Changes to an antibody Fv against a fascin domain-containing protein

The target is a fascin domain-containing protein from Adineta ricciae: MRVLPIQICIGDLDKERLEKAKRLKDNYDNVGLKQVQYDLVKNAGHDSSSMRNIVSAFFRSVLSDVHQTANDRIASGPSETAYRVIALRSNANGKFVCAENAGRDSLIANRDSVAGWETFDMITLEGGNVALKSHANGRYVCAENGGNGTLIASRKKINTWETFRKVDRGNGKVAFIAVNGKYVCAGNFGNSELTADRDNAGNWETFDVVEK

The starting Fv, with its heavy chain (HC) and light chain (LC) each numbered sequentially, is: VH: QVQLQQSDAELVKPGASVKISCKASGYTFTSYPMHWVKQKPEQGLEWIGYIATNNGNTKYNEKFKGKATLTADKSSSTAYMQLNSLTSEDSAVYFCKMTRRHYWGQGTTLTVSS VL: DIVMTQSQKFMSTSLGNRVSVTCKASQNIDSEVAWFQQKPGQSPKTLIYSADDRYSGVPDRFTGSGSGTDFTLTINNVQSEDLAEYFCQQDFTESTTFGGGTKLEIK

Structure prediction before any mutation:
Amino acid sequence: MRVLPIQICIGDLDKERLEKAKRLKDNYDNVGLKQVQYDLVKNAGHDSSSMRNIVSAFFRSVLSDVHQTANDRIASGPSETAYRVIALRSNANGKFVCAENAGRDSLIANRDSVAGWETFDMITLEGGNVALKSHANGRYVCAENGGNGTLIASRKKINTWETFRKVDRGNGKVAFIAVNGKYVCAGNFGNSELTADRDNAGNWETFDVVEK
Amino acid sequence: QVQLQQSDAELVKPGASVKISCKASGYTFTSYPMHWVKQKPEQGLEWIGYIATNNGNTKYNEKFKGKATLTADKSSSTAYMQLNSLTSEDSAVYFCKMTRRHYWGQGTTLTVSS
Amino acid sequence: DIVMTQSQKFMSTSLGNRVSVTCKASQNIDSEVAWFQQKPGQSPKTLIYSADDRYSGVPDRFTGSGSGTDFTLTINNVQSEDLAEYFCQQDFTESTTFGGGTKLEIK
């Protein structure tokens, strides 16, 4: 009777996360598990806090299982279009980088915890470069206008504006250089949207890579 | 809410200069380049250039180099476009546009008339 | 610079019909096309971005399609308020460029 909890989906949510949830449901069905409830976070902020908390906790649990399965396949699979599932914590303020408004708005280091909007696939490219794919919307982080704009998860393919040089800072810390040769910066002590506008890397340009 | 409020229409004589303003609100002004677009009556849209509001870097359409000068004032969250040596060909509506497709100013009509 | 060509400068249709406005880029621009609607005396209004993503508040009768060099804005069930000029724009490069526009008339 709980036939199609997933049919409660309304509007355009993160297609990648929805696809992963569907795949998880299929796996459960194949091993004979009973129905799994799938509720969407699409209407986040509309629900009572107790119902919102229950839905959010369930959805995080489903996404955690999907991420672990994907990581296992990549770790054991053929070599390399390797990616790491990560979060980035800014050294400017100790907060996690968020692809705000489900990835529709610029990246900003404003979150105390990691959920889907703070999760990225860091994809290794040729020459030691990386791309960042946001779990918020499945789009690649772009240094817009050739690096003169903000960073935003806005593009469907990796081209030069979506290619960053990862610079090791030691101790699990990194900096990113965008297409314009400038460091990505969490400006104004991390209170401003991420931009690639600095010639040197200090605390505002340094991020902890946190494995998920 | 993001808003781009442009200065009022201008009527000027040939050979003069004009400075059109675009005041931004509802977002972090220094994070987003400001683009400028020209539209002559009954004609299409023509990109003039942009200014990176955080550092003052500009990029111009080659047609507008020497004609347009883009500046920005961080303290007032206002971008400016100065047009020099005006001719009747400069009569148009001019828009400021926040980078990324979403927000346009209301337009400023410039009429260059003897 | 990337040239965006809208070969149809004028189109005429009747209420309820489907129309397609086309735009061709002079080189591959992936899916980096936006479509704008401009009514007389108004500033442009975003309809579509990233070739096929509908901007917030835009009716679902507006759809975008295409990739590479050939792009289409389709208006289904044309309404009287769709009387406007339609422009494509590429934001693949810093020197963004616009199509010449297509004026839609409704009989």

All structures here are computer models, and every effect on binding is predicted from them rather than measured.

The first mutant is HC Thr99Ser + LC Asp91Ser. In the third loop of each chain, Thr99 grazes target Asn145, while Asp91 makes a salt bridge and a backbone hydrogen bond with target Arg155. The ranking is essentially unchanged, so the starting design remains the running best. Ser99 hydrogen-bonds to Asn145 and Ser91 keeps only the backbone bond, suggesting that the salt bridge is dispensable or its loss offset.

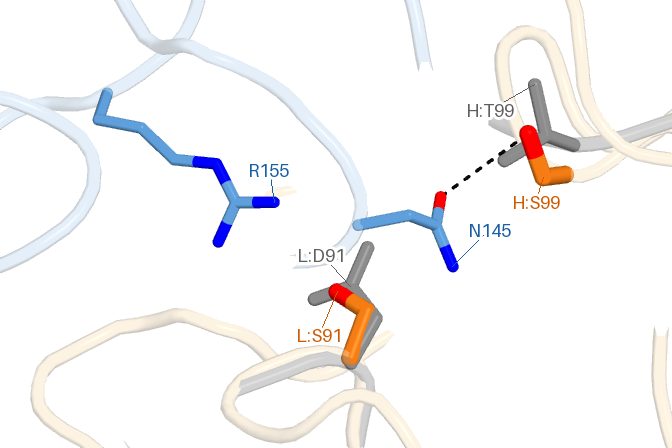
HC Thr99Ser + LC Asp91Ser near target Asn145 and Arg155, with old side chains gray, new ones orange and target residues blue. Each close-up shows one of several predicted models, with close polar atoms joined by dashes; a bond that most other predictions lack is treated as absent in the text.

HC Tyr50Asn + LC Asp53Asn alters each chain's second loop. Tyr50 lies against and hydrogen-bonds to target Asn148, and Asp53 forms salt bridges with target Arg139 and Lys156. The mutant ranks lower and is dropped. It cannot be placed reliably on the target, though losing either the ring or the charge could be responsible.

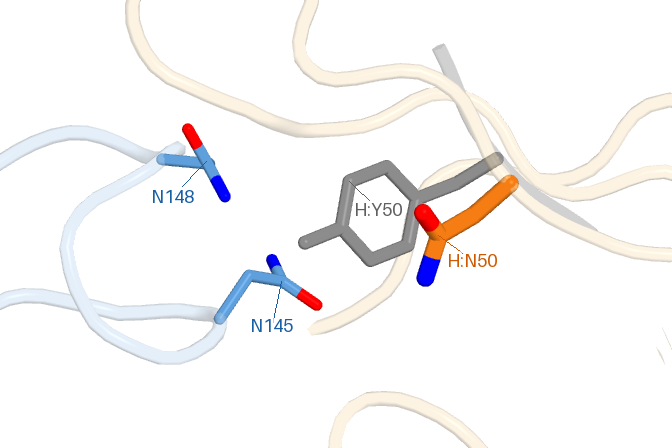
HC Tyr50Asn, overlaid on the earlier pose, near target Asn145 and Asn148.

In HC Ser31Glu + LC Glu94Tyr, the original serine hydrogen-bonds to target Glu193, and the glutamate rests against target Asn145, Gly146 and Trp161. The pair is predicted to impair binding and is set aside. Again no dependable pose emerges, but a new acid beside Glu193 might be repelled.

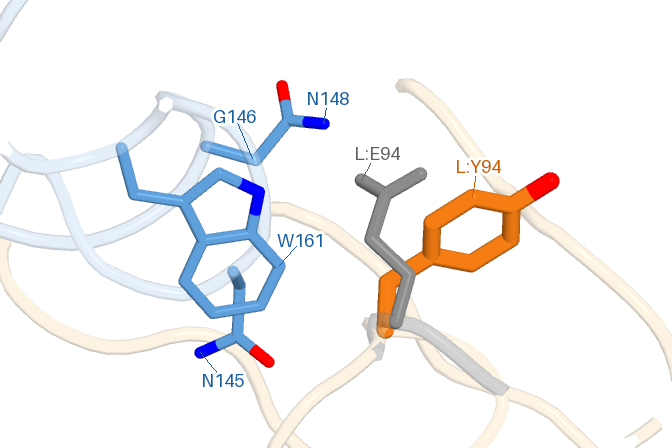
LC Glu94Tyr, overlaid on the earlier pose, near target Asn145, Gly146, Asn148 and Trp161.

Next comes HC Tyr32Phe + HC Arg100Gly. Tyr32 hydrogen-bonds to target Ser106 and contacts Thr150. Arg100 pairs with target Glu144 but lies near the like charge of Arg155. The mutant ranks about level, and the starting design stays. Phe32 settles against target Asp105 and Ile152, while Gly100 only brushes Arg104. Removing the arginine may cancel an attraction and a repulsion together.

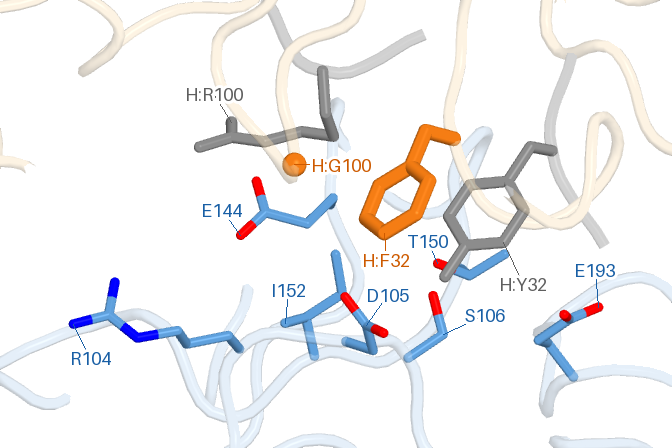
HC Tyr32Phe + HC Arg100Gly near target Arg104, Asp105, Ser106, Glu144, Thr150 and Ile152.

HC Phe29Leu + HC Asn54Phe replaces a first-loop residue with no steady target contact and a second-loop residue that just reaches target Asp197. The modelled interface improves, making this the running best. Leu29 also stays clear, whereas Phe54 covers target Asn148, Gly149, Thr195 and Asp197. A flat ring suits the exposed backbone around a glycine and is the likelier contributor, although it is not tested alone.

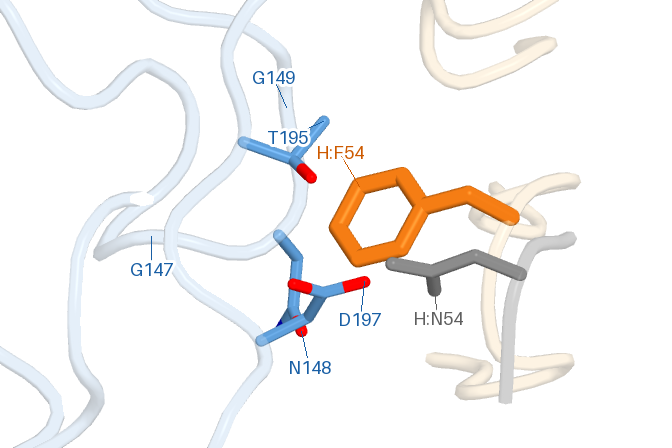
HC Asn54Phe near target Asn148, Gly149, Thr195 and Asp197.

In HC Pro33Val + LC Asp91Glu, the proline sits against target Asn145 and Gly149, and the aspartate bridges to target Arg155. This mutant ranks higher and becomes the running best. Val33 touches only Asn145, and Glu91 keeps the backbone bond without the salt bridge. HC Tyr50 gains a hydrogen bond to the Asn145 backbone, but HC Tyr32 loses its bonds to target Ser106. These exchanges do not clearly explain the gain.

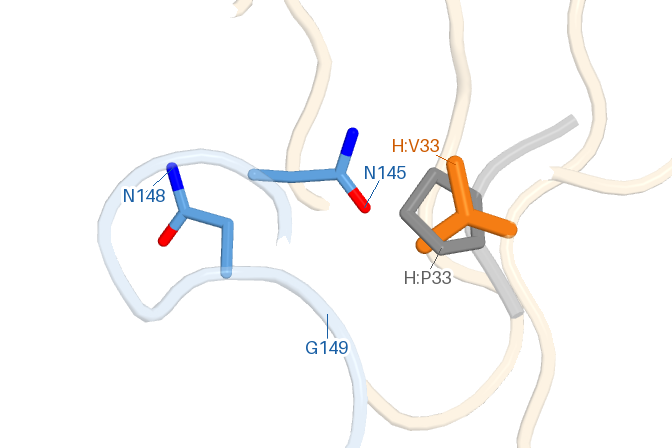
HC Pro33Val near target Asn145, Asn148 and Gly149.

HC Thr30Leu + LC Tyr55Asp changes a threonine that skims target Glu193 and a tyrosine with no lasting contact. The pair is predicted to improve binding and is carried into the running best. Leu30 packs against target Ser192 and makes a backbone hydrogen bond with Glu193, while Asp55 remains out of contact. A closer fit of the first HC loop is the probable reason.

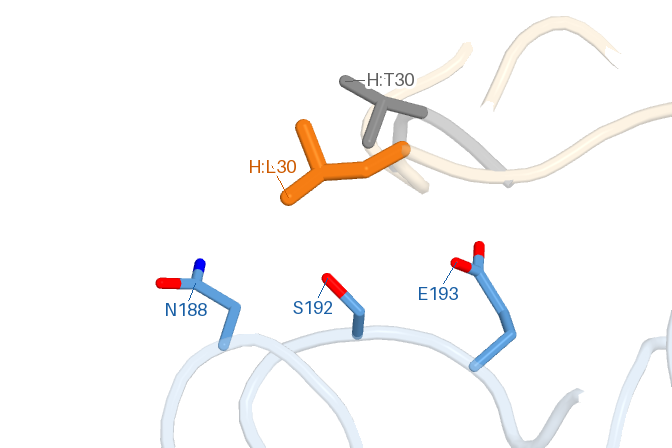
HC Thr30Leu near target Asn188, Ser192 and Glu193, with the old binder overlaid on the new pose.

In HC Lys59Gln + LC Asp30Trp, the lysine has no regular partner, while the first-loop aspartate forms a salt bridge with target Lys157 and a hydrogen bond with Asn159. The modelled interface deteriorates sharply, and the mutant is discarded. Gln59 finds no partner either. Trp30 spreads over target Lys157, Ile158 and Asn159, but packing apparently cannot replace the polar bonds.

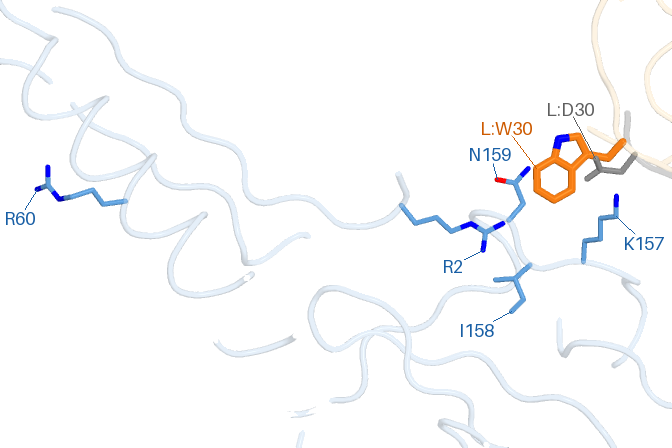
LC Asp30Trp near target Lys157, Ile158 and Asn159.

HC Tyr27Trp + LC Asp30Asn changes the same aspartate along with a tyrosine that does not engage the target. It ranks lower and is not kept. Trp27 brushes target Asp105, and Asn30 scarcely reaches Lys157 and Asn159. Asparagine has nearly the shape of aspartate, so the missing charge probably matters.

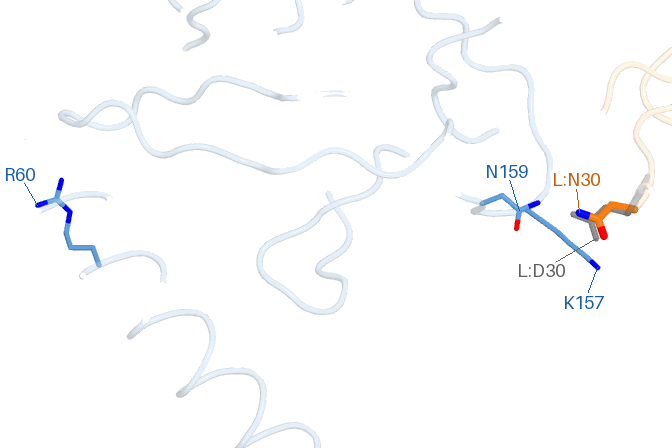
LC Asp30Asn near target Arg60, Lys157 and Asn159.

LC Asp52Ser + LC Glu94Met replaces the second-loop aspartate paired with target Lys156 and the glutamate beside target Asn145, Gly146 and Trp161. The mutant ranks far lower, leaving the running best in place. Ser52 offers Lys156 only a hydrogen bond, and Met94 loses Gly146. The pose shifts, and HC Leu30 and Ser31 lose backbone bonds with target Glu193, so the cost may spread across both chains.

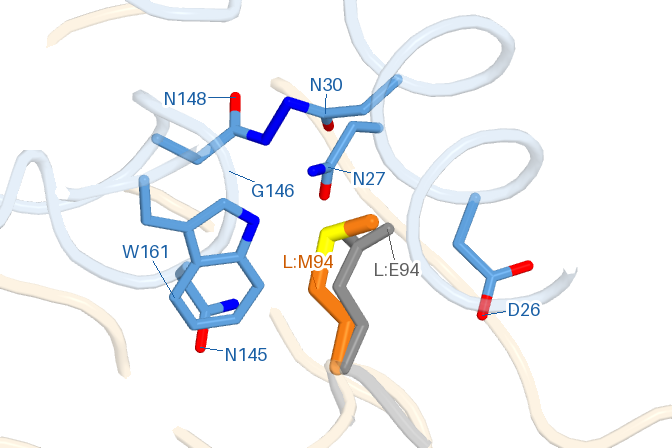
LC Glu94Met near target Asn145, Gly146 and Trp161, with the old binder overlaid on the new pose.

With HC Tyr50Thr + LC Asp52Leu, the residues replaced are the ring lying on target Asn145 and Asn148 and, again, the partner of target Lys156. The changes are predicted to impair binding and are dropped. Thr50 seems too short to reach the target, and Leu52, which cannot pair with a charge, hardly meets Lys156. Either loss could account for the result.

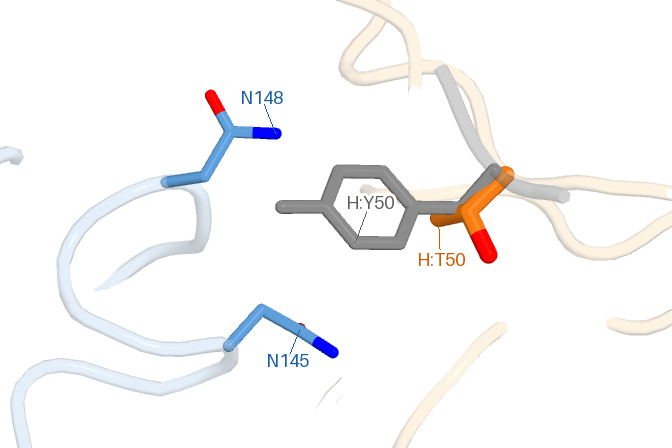
HC Tyr50Thr near target Asn145 and Asn148.

HC Arg100Gln + LC Asp53Tyr removes two charges. Arg100 now bridges to target Glu144, contacts Ile152 and hydrogen-bonds to the Ser154 backbone, while Asp53 bridges to target Arg139 and Lys156. The ranking falls steeply, and the running best stands. In a shifted pose, Gln100 keeps only Ile152, and Tyr53 lies against target Arg104 and Arg139, hydrogen-bonding to the former. Since glycine at HC 100 was tolerated in an earlier background, losing Asp53 is the stronger suspect.

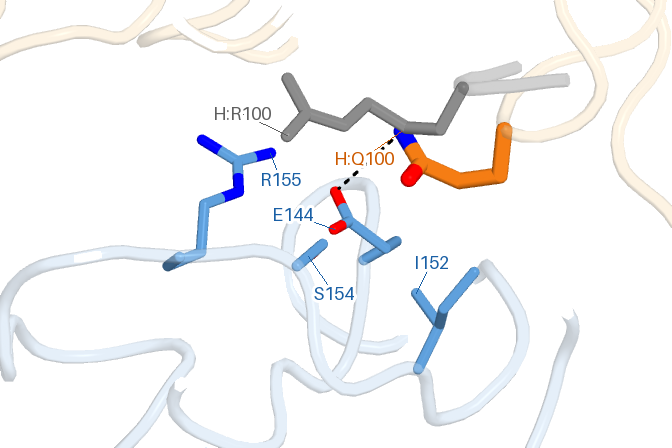
HC Arg100Gln near target Glu144, Ile152, Ser154 and Arg155.

LC Glu94Met + LC Ser95Ala changes the glutamate beside target Trp161 and a neighbor with no steady contact. The modelled interface deteriorates, so neither is retained. Ala95 stays clear, and Met94 trades target Gly146 for Gln68, Asn71 and Asp72. As in the other methionine mutant, backbone bonds with target Glu193 disappear, which may outweigh the added contacts.

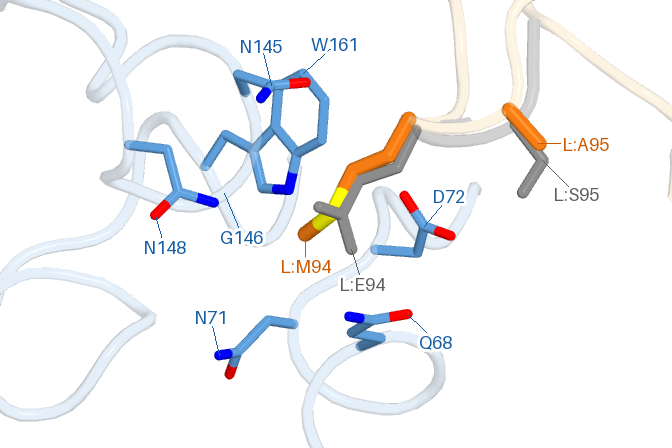
LC Glu94Met + LC Ser95Ala near target Gln68, Asn71, Asp72, Asn145 and Trp161, with the old binder overlaid on the new pose.

LC Phe92Tyr + LC Glu94Ile alters that glutamate and a ring lightly touching target Arg155, Asn159 and Trp161. This mutant ranks lower and is set aside. Both new residues keep the old partners, so local contacts do not explain the decline, though the pose moves and HC Val33 leaves target Asn145.

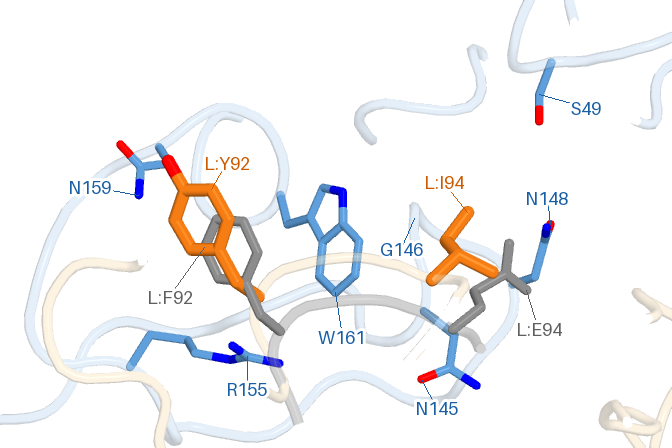
LC Phe92Tyr + LC Glu94Ile near target Asn145, Gly146, Arg155, Asn159 and Trp161.

The overall best carries HC Phe29Leu + HC Thr30Leu + HC Pro33Val + HC Asn54Phe + LC Tyr55Asp + LC Asp91Glu. It ranks far higher than the start, with a moderately confident modelled interface, and its sequence is: VH: QVQLQQSDAELVKPGASVKISCKASGYTLLSYVMHWVKQKPEQGLEWIGYIATFNGNTKYNEKFKGKATLTADKSSSTAYMQLNSLTSEDSAVYFCKMTRRHYWGQGTTLTVSS VL: DIVMTQSQKFMSTSLGNRVSVTCKASQNIDSEVAWFQQKPGQSPKTLIYSADDRDSGVPDRFTGSGSGTDFTLTINNVQSEDLAEYFCQQEFTESTTFGGGTKLEIK

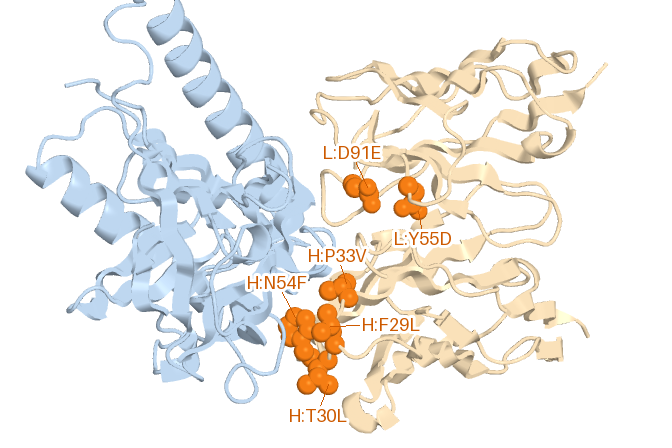
The whole complex, with the target pale blue, the binder pale orange and side chains that differ from the start as orange spheres.

The predictions favor an acidic LC surface against the target's basic patch: Asp30 facing Lys157, Asp52 and Asp53 facing Lys156, and Asp53 also facing Arg139. LC Glu32 pairs with target Arg155 but was never varied, while LC 91 appears not to need its salt bridge. Glutamate is preferred at LC 94, since every mutant with tyrosine, methionine or isoleucine there ranks lower.

On the HC, they favor aromatic rings at 50 and 54 against target Asn145 to Gly149, valine at 33 beside Asn145, and Leu30 with a small polar Ser31 along Ser192 and Glu193. They argue against shortening HC Tyr50, placing an acid beside target Glu193, or neutralizing LC 30, 52 or 53. Because all changes came in pairs, each single-position preference remains an inference.